# Side-chain swaps in a minibinder against a nuclear transport factor 2 family protein

The target was a nuclear transport factor 2 family protein from Micrococcales.

Target sequence: MTDQREQQAIKAIRAANTAVNTAMVEARIDKLKQLLADDFVLAHITGYEQPKAEWLEEIRTGQMAYHDIRERSVDVQVDGSRALLVARNHVNATIWGSKALWPLRMTTTLAEIDGVWKPTHSRATTF

Starting binder sequence: SDYSKSGLTPLDIFRFQQSIYIVLMKHELNISPEQTFRETIAILKKYHGLTEEKEEKMKKILPMALKDVLEIIREGQQ

Predicted structure:
């Protein structure tokens, strides 16, 4: 059933997003490595496209410490083995020593890789 | 804005702009460009080992970086 298959994909994509957020807050670097595509990139609000390894090192050292991520909305669109997830988050984080609430719209592309949905690119904008 | 002649890497520019954003938001935009720069440099020295050479390059591009960060803030308010 096309509708049931799409609903299963949406559920898996939402679970992948939740798992990434949880791993960010818990600073579980090995889990983040597993959850994110090998060539994952984070585009910051400045437009800098940060490679996966560089971003995970910032989390590992505490230079980017995520304390809490509260999702106000999450929208998912699936097209075959690709997906787009848009989350409007209030992110409590300490970035380079400054604790603040970041209102971030996270636009994430995901791919289904060997039956597992993994983020391949996330872009942060403010709202 | 074009930072290619600044002598700074894309990572340097990221750190500079993100630190400016942090300082501006901390002060709710009620801060002078000069004090914004001082606090930004303090962050970069403490967390990223900013050299004096890079600090001088950043001083030269401060007006451009500040304009870009203010645009980011303004766009988020739409």
């Amino acid at each position: 059933m096309t509708d049931q298959r799409e609903q299963q994909a949406i559920k898996a994509i939402r679970a992948a997003n939740t798992a990434v957020n949880t791993a960010m807050v818990e600073a579980r670097i090995d889990k983040l490595k597993q959850l994110l595509a090998d060539d994952f990139v984070l585009a910051h609000i400045t437009g800098y496209e940060q490679p996966k390894a560089e971003w995970l090192e910032e989390i590992r050292t505490g230079q980017m410490a995520y304390h809490d991520i509260r999702e106000r909305s999450v929208d998912v669109q699936v097209d075959g083995s690709r997906a787009l997830l848009v989350a409007r988050n209030h992110v409590n984080a300490t970035i380079w020593g400054s604790k603040a609430l970041w209102p971030l719209r996270m636009t994430t592309t995901l791919a289904e890789i060997d039956g597992v949905w993994k983020p391949t690119h996330s872009r942060a904008t403010t709202f | 804005s074009d930072y290619s002649k600044s002598g700074l890497t894309p990572l340097d520019i990221f750190r500079f702009q993100q630190s400016i954003y942090i300082v501006l938001m901390k002060h709710e935009l009620n801060i002078s460009p000069e004090q914004t720069f001082r606090e930004t440099i303090a962050i970069l020295k403490k967390y990223h080992g900013l050299t004096e050479e890079k600090e001088e390059k950043m001083k030269k591009i401060l007006p451009m970086a500040l304009k870009d960060v203010l645009e980011i803030i303004r766009e988020g308010q739409q």

All structures and binding effects described here were predicted, not measured, and may be mistaken.

## 1. L11I/F14L/I43L

The starting binder served as the reference, the best design so far. Its L11 touched target Y48, F14 lay against target H44, Y48, M64 and W96, and I43 met W96. The predicted effect of L11I/F14L/I43L was strongly negative, and the mutant was dropped. It could not be placed reliably on the target. Losing the broad F14 ring was a plausible cause, though the swaps were not separated.

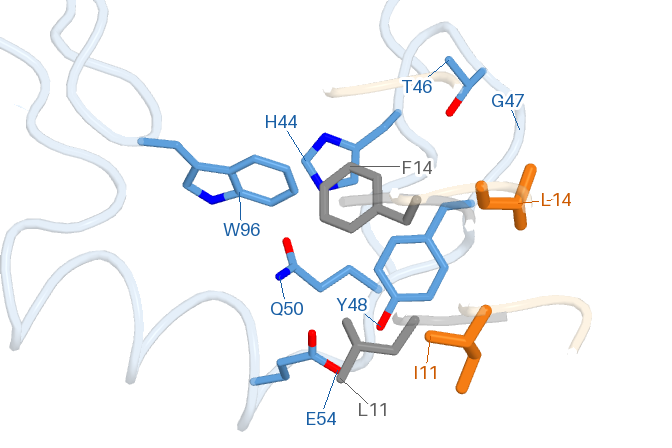
F14L and L11I near target H44, Y48 and W96, with old side chains gray, new ones orange and target residues blue. In every panel, a dashed line is a polar contact in that particular model; some don't hold up in repeat predictions, and the text doesn't count them.

## 2. Y21M

Binder Y21, on the first helix, rested against target I45 and W102. With Y21M, the design was expected to be a stronger binder, and it became the reference. Methionine kept both partners, and binder M25 now reached W102. The slimmer, flexible side chain may have let this part of the helix settle closer.

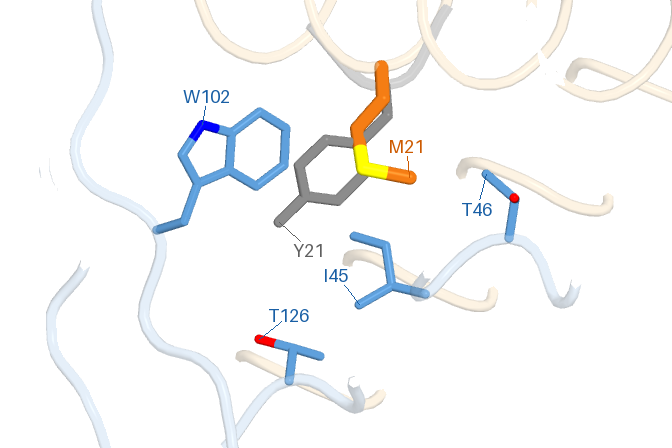
Y21M beside target I45, T46 and W102.

## 3. I22M

I22M changed the next binder residue, which touched target I95 and S98 in the reference. The predicted effect was positive, and the swap was carried forward. M22 retained those contacts and added W96 and W102, probably because its longer, unbranched chain could reach both tryptophans.

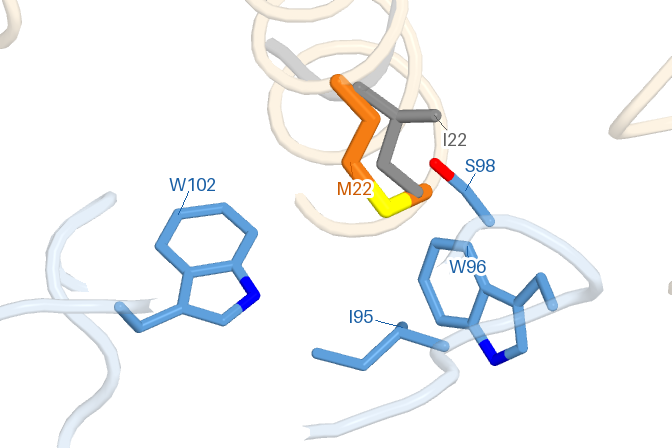
I22M among target I95, W96, S98 and W102.

## 4. P10F/F14Y/M22W

This mutant altered binder P10, which touched target Y48; F14, which met H44, Y48, M64 and W96; and M22, which met I95, W96, S98 and W102. It was expected to be a much weaker binder and was set aside.

F10 still touched Y48. Y14 formed a hydrogen bond to target H44 but lost M64, while W22 gave up W96 for target A93 and A100. Binder L11, Q17 and Y47 lost their links to target E54, T46 and Q63, respectively, suggesting that the added bulk had shifted the binder.

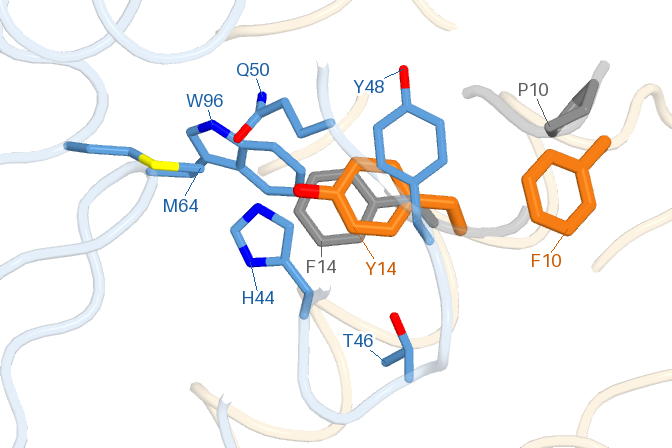
F14Y and P10F near target H44, Y48, M64 and W96.

## 5. L11F/F14L/Y47R

Binder L11 touched target Y48 and E54, and F14 occupied its site by M64 and W96. On the second helix, Y47 lay against target W96 and G97 and made a backbone hydrogen bond with Q63. L11F/F14L/Y47R had a large negative predicted effect and was not kept. No dependable binding arrangement emerged, perhaps because two aromatic neighbors of W96 had gone at once.

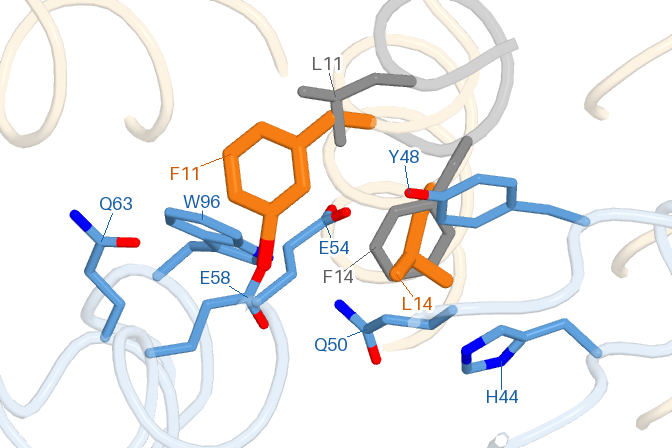
F14L and L11F near target H44, Y48, E54 and W96.

## 6. P10V/M25F/Y47F

Here the swaps fell on binder P10, against target Y48; M25, against W102; and Y47, against Q63, W96 and G97. A much weaker binder was expected, so the reference stood. All three new residues kept their partners, but binder H48 lost its hydrogen bond to target W96, and L11 lost E54. These losses may have contributed, though no single swap could be blamed.

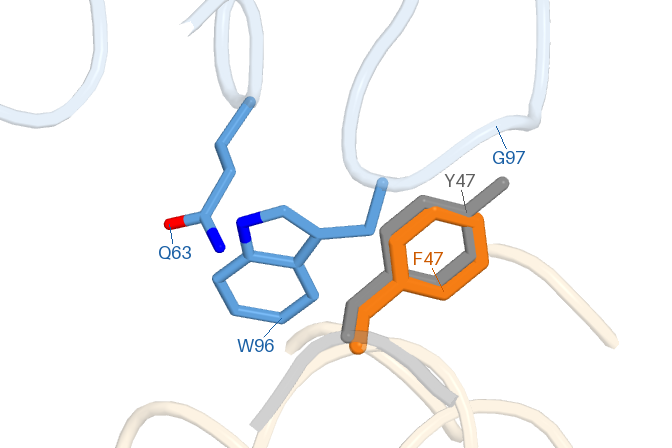
Y47F beside target Q63, W96 and G97.

## 7. Q18F/M21Q/M22L

In the reference, binder Q18 touched target W96, M21 touched I45 and W102, and M22 spanned I95, W96, S98 and W102. The predicted effect of Q18F/M21Q/M22L was negative, and it was discarded.

F18 reached widely, to target I45, T46, I95, W96 and W102. However, L22 lost W96, Q21 put a polar amide against I45 and W102, and binder L11 lost target E54. Any benefit from the new ring may have been outweighed, or the ring itself may have been too large.

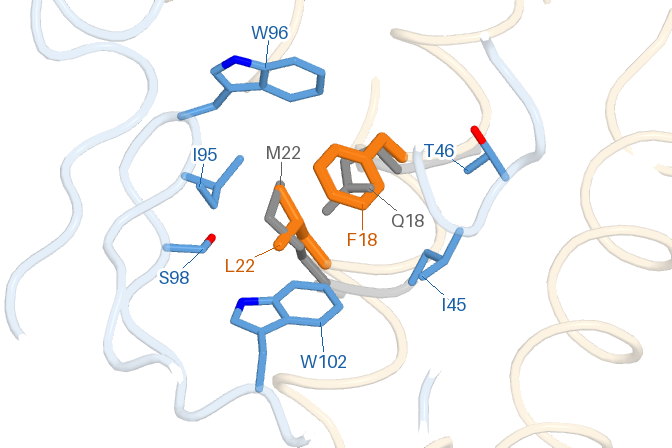
Q18F and M22L near target I45, I95, W96 and W102.

## 8. P10Y/F14I/I43T

These swaps replaced binder P10, next to target Y48; F14, among H44, Y48, M64 and W96; and I43, which by now only grazed W96. The mutant was expected to bind far more weakly and went no further. The model found no convincing placement for it. Position 14, the most connected of the three, was the likeliest source.

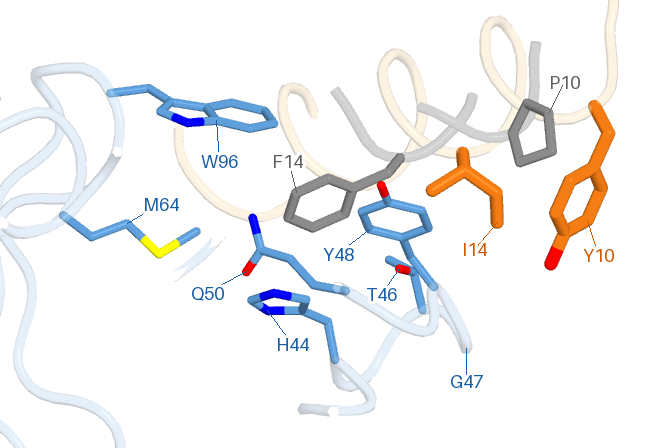
F14I and P10Y near target H44, Y48, M64 and W96.

## 9. F14I

F14I was then made alone, removing the binder ring that met target H44, Y48, M64 and W96. Its predicted effect was strongly negative, and F14 stayed. Isoleucine touched only Y48. Binder P10 and L11 lost their contacts too, although Q18 gained target T46. A short, branched side chain apparently could not fill the site or hold the start of the helix in place.

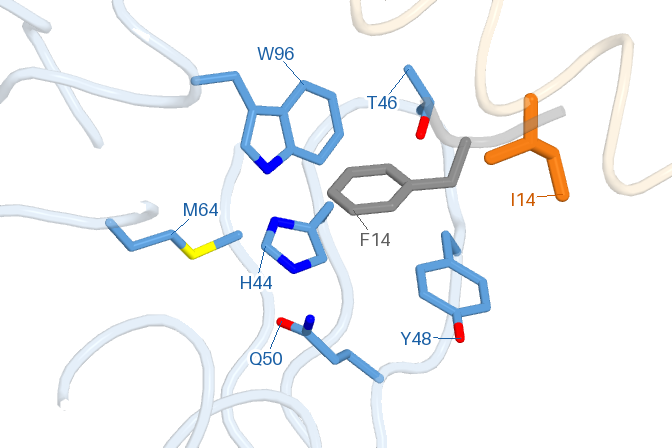
F14I among target H44, Y48, M64 and W96.

## 10. E52P

Binder E52, on the third helix, had no lasting contact with the target. E52P left predicted binding essentially unchanged and was not adopted. Proline also stayed clear of the target, and its rigid backbone was apparently tolerated here.

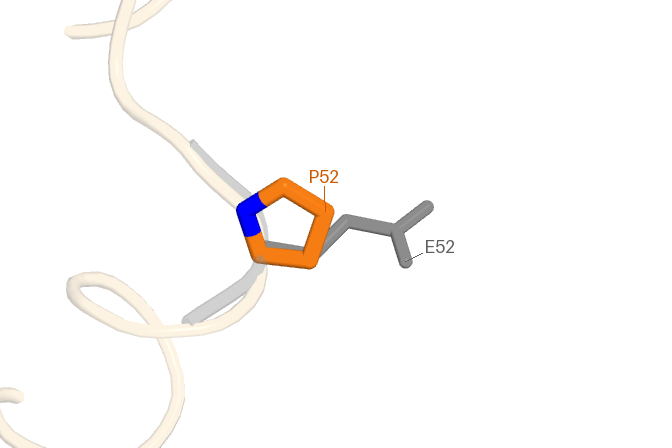
E52P, with no target residue near enough to be drawn.

## 11. M25N

M25N replaced a binder methionine that leaned on target W102. The result was expected to be a weaker binder, so methionine was retained. N25 scarcely reached W102, and a short, polar amide was probably a poorer partner for the indole ring.

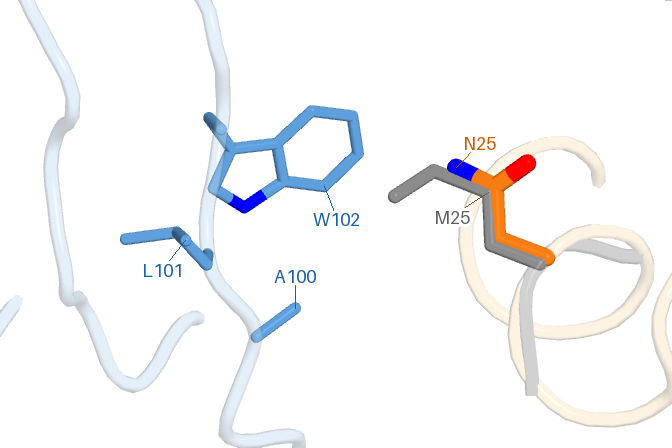
M25N near target A100, L101 and W102.

## 12. R15V/H48D/I72L

Binder R15 and H48 both lay against target W96, H48 also through a hydrogen bond, while I72 on the third helix touched target I45. For R15V/H48D/I72L the predicted effect was strongly negative, and the reference was unchanged. The complex could not be modelled with confidence. Shortening two neighbors of W96 and placing a negative charge beside it seemed more disruptive than the conservative I72L, but this was not tested.

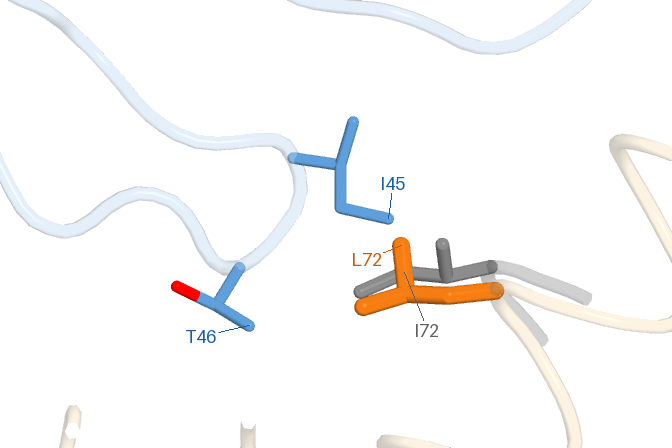
I72L beside target I45 and T46.

## 13. F14Y

On its own, F14Y added a hydroxyl to the binder ring that contacted target H44, Y48, M64 and W96. The predicted effect was negative, and the swap was rejected. Y14 again made a hydrogen bond to H44 and lost M64, while binder L11 lost target E54. Accommodating the hydroxyl probably moved the ring from its best position. The penalty was smaller than in mutant 4, implying that P10F, M22W or both had added to it there.

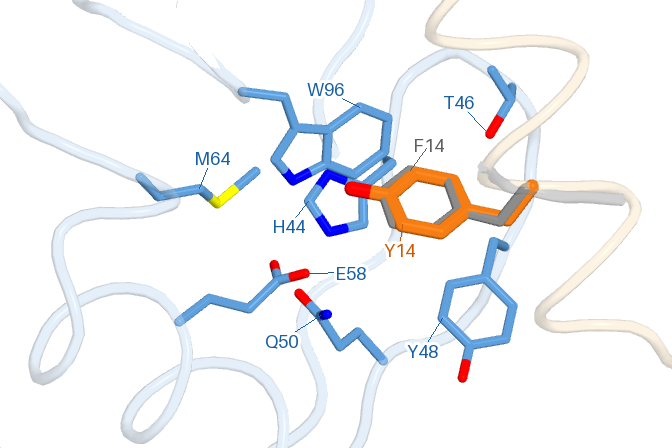
F14Y among target H44, Y48, M64 and W96.

## 14. Q17K/Q18L/M21Y

Binder Q17 touched target T46, Q18 touched W96, and M21 touched I45 and W102. Q17K/Q18L/M21Y, which restored the original tyrosine at 21, was expected to be a stronger binder and became the new reference.

K17 and Y21 kept their predecessors' partners, whereas L18 met target I45, T46, W96 and W102. Binder F14 gained T46, and M25 lost W102. Leucine filling a largely nonpolar hollow was an attractive explanation, particularly as methionine had earlier outperformed tyrosine at 21, but no swap was isolated.

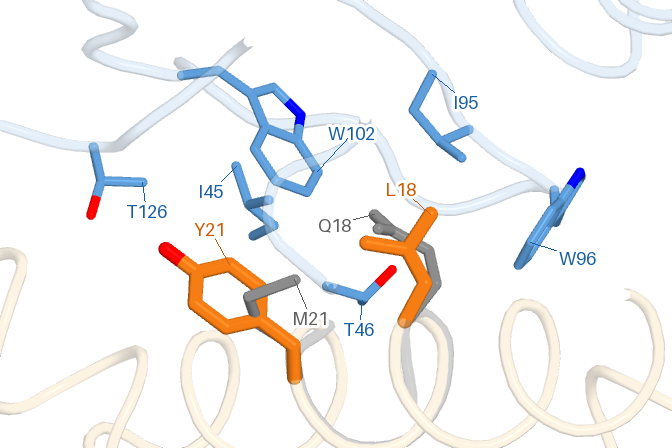
Q18L and M21Y near target I45, T46, W96 and W102.

## 15. F14K

F14K put a charged chain in place of the binder ring, which now touched target H44, T46, Y48, M64 and W96. A far weaker binder was expected, and the mutant was abandoned. It had no reliable position on the target. Lysine lacks the ring's flat surface, and burying its charge was probably costly.

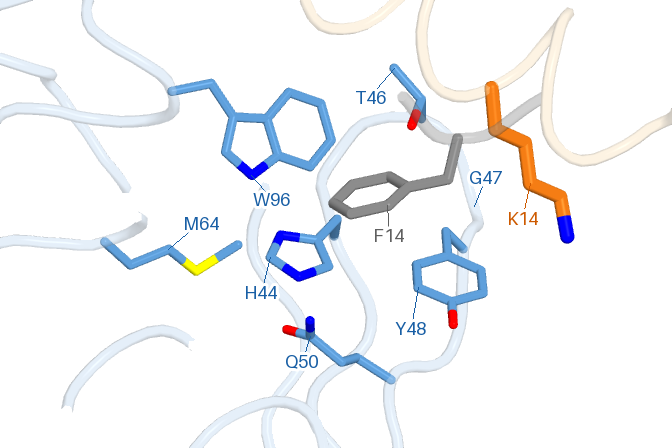
F14K among target H44, T46, Y48, M64 and W96.

## 16. G76S

Near the end of the third helix, binder G76 only brushed target T126 and F127. The predicted effect of G76S was neutral, and glycine remained. Serine touched T126 and formed a hydrogen bond with it, while binder R15 gained a salt bridge to target E58. Such polar contacts at the rim may do little more than replace interactions with water.

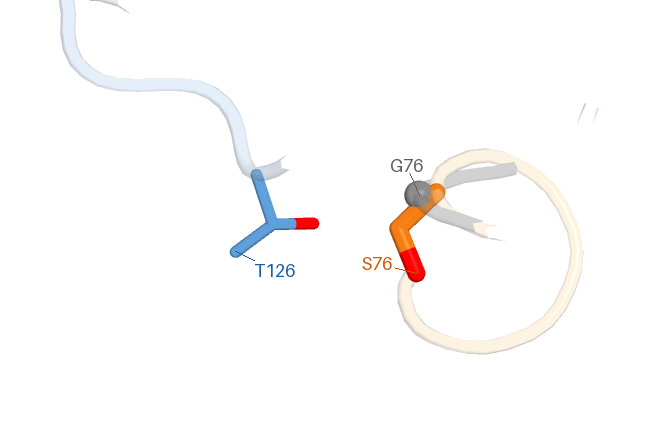
G76S beside target T126.

## 17. P10D

P10D changed the binder proline that rested on target Y48. Binding was expected to be about the same, and the swap was not taken up. Aspartate still touched Y48, suggesting that this edge position was exposed enough to accept a charge.

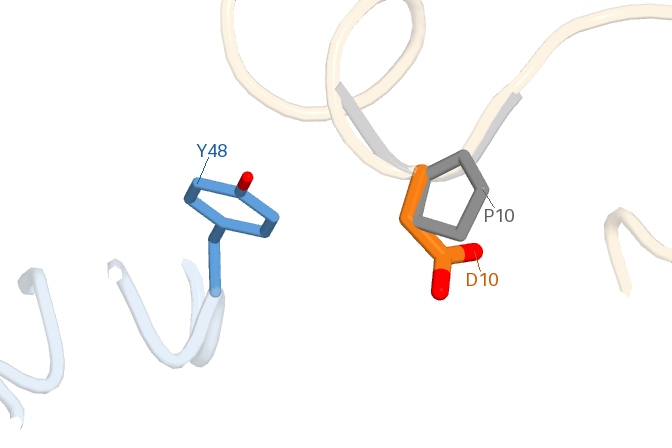
P10D beside target Y48.

## 18. L18K

Binder L18 sat among target I45, T46, W96 and W102. Replacing it through L18K had a large negative predicted effect, so leucine was kept. No trustworthy complex was obtained. Since neutral glutamine had been accommodated here earlier, the likely problem was a charge in a largely nonpolar site.

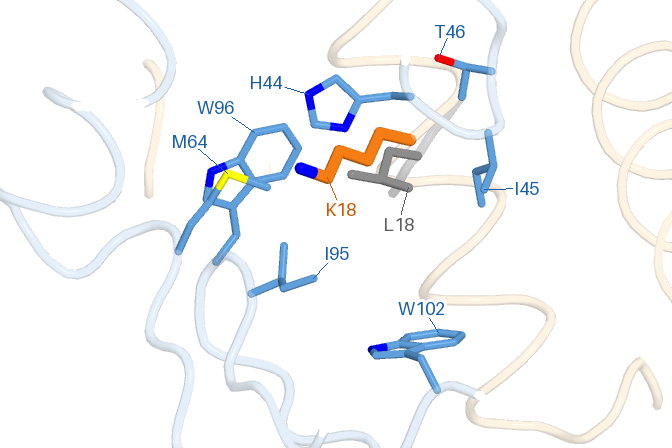
L18K among target I45, T46, W96 and W102.

## 19. D2N

D2N altered a residue in the binder's N-terminal loop that made no persistent target contact. The predicted effect was negligible, and the reference was retained. N2 likewise stayed off the interface, which probably explained why the lost charge mattered little.

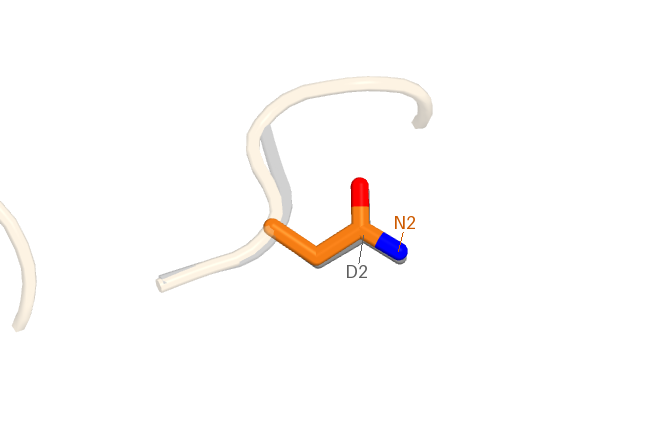
D2N, with no target residue within drawing range.

## The best design and what the target favored

Mutant 14 was the best design overall. It differed from the start by Q17K/Q18L/I22M, had a confidently modelled interface, and was expected to be a much stronger binder.

Final binder sequence: SDYSKSGLTPLDIFRFKLSIYMVLMKHELNISPEQTFRETIAILKKYHGLTEEKEEKMKKILPMALKDVLEIIREGQQ

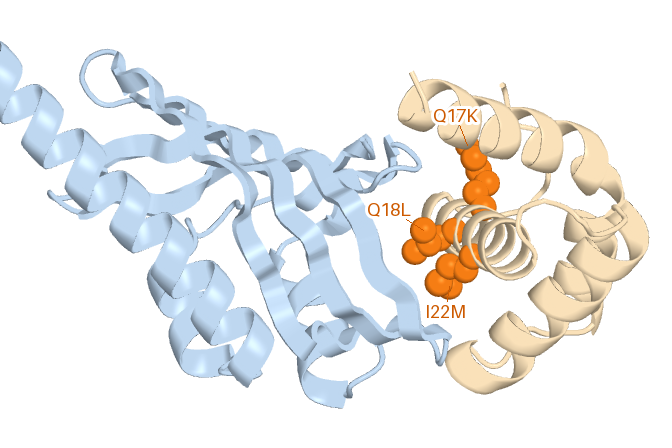
The whole final complex, with the target pale blue, the binder pale orange and side chains that differ from the start as orange spheres.

The predictions favored a nonpolar face on the binder's first helix, covering target I45, Y48, W96 and W102. Binder position 14 needed phenylalanine, which bridged target H44, T46, Y48, M64 and W96; isoleucine, lysine and even tyrosine fared worse. Leucine at 18 was part of the best combination, and flexible methionine at 22 reached both target tryptophans. Position 21 accepted methionine or tyrosine, with methionine ahead in the only direct comparison, and methionine outperformed asparagine at 25.

Binder R15, Y47 and H48 surrounded target W96, and I72 touched I45. They appeared worth preserving, although they were changed only in combination. The predictions argued against a positive charge at 14 or 18, a smaller side chain at 14, and several bulkier residues introduced together. New hydrogen bonds to target H44 or T126 brought no predicted gain, and the single swaps at binder positions 2, 10 and 52 made little difference.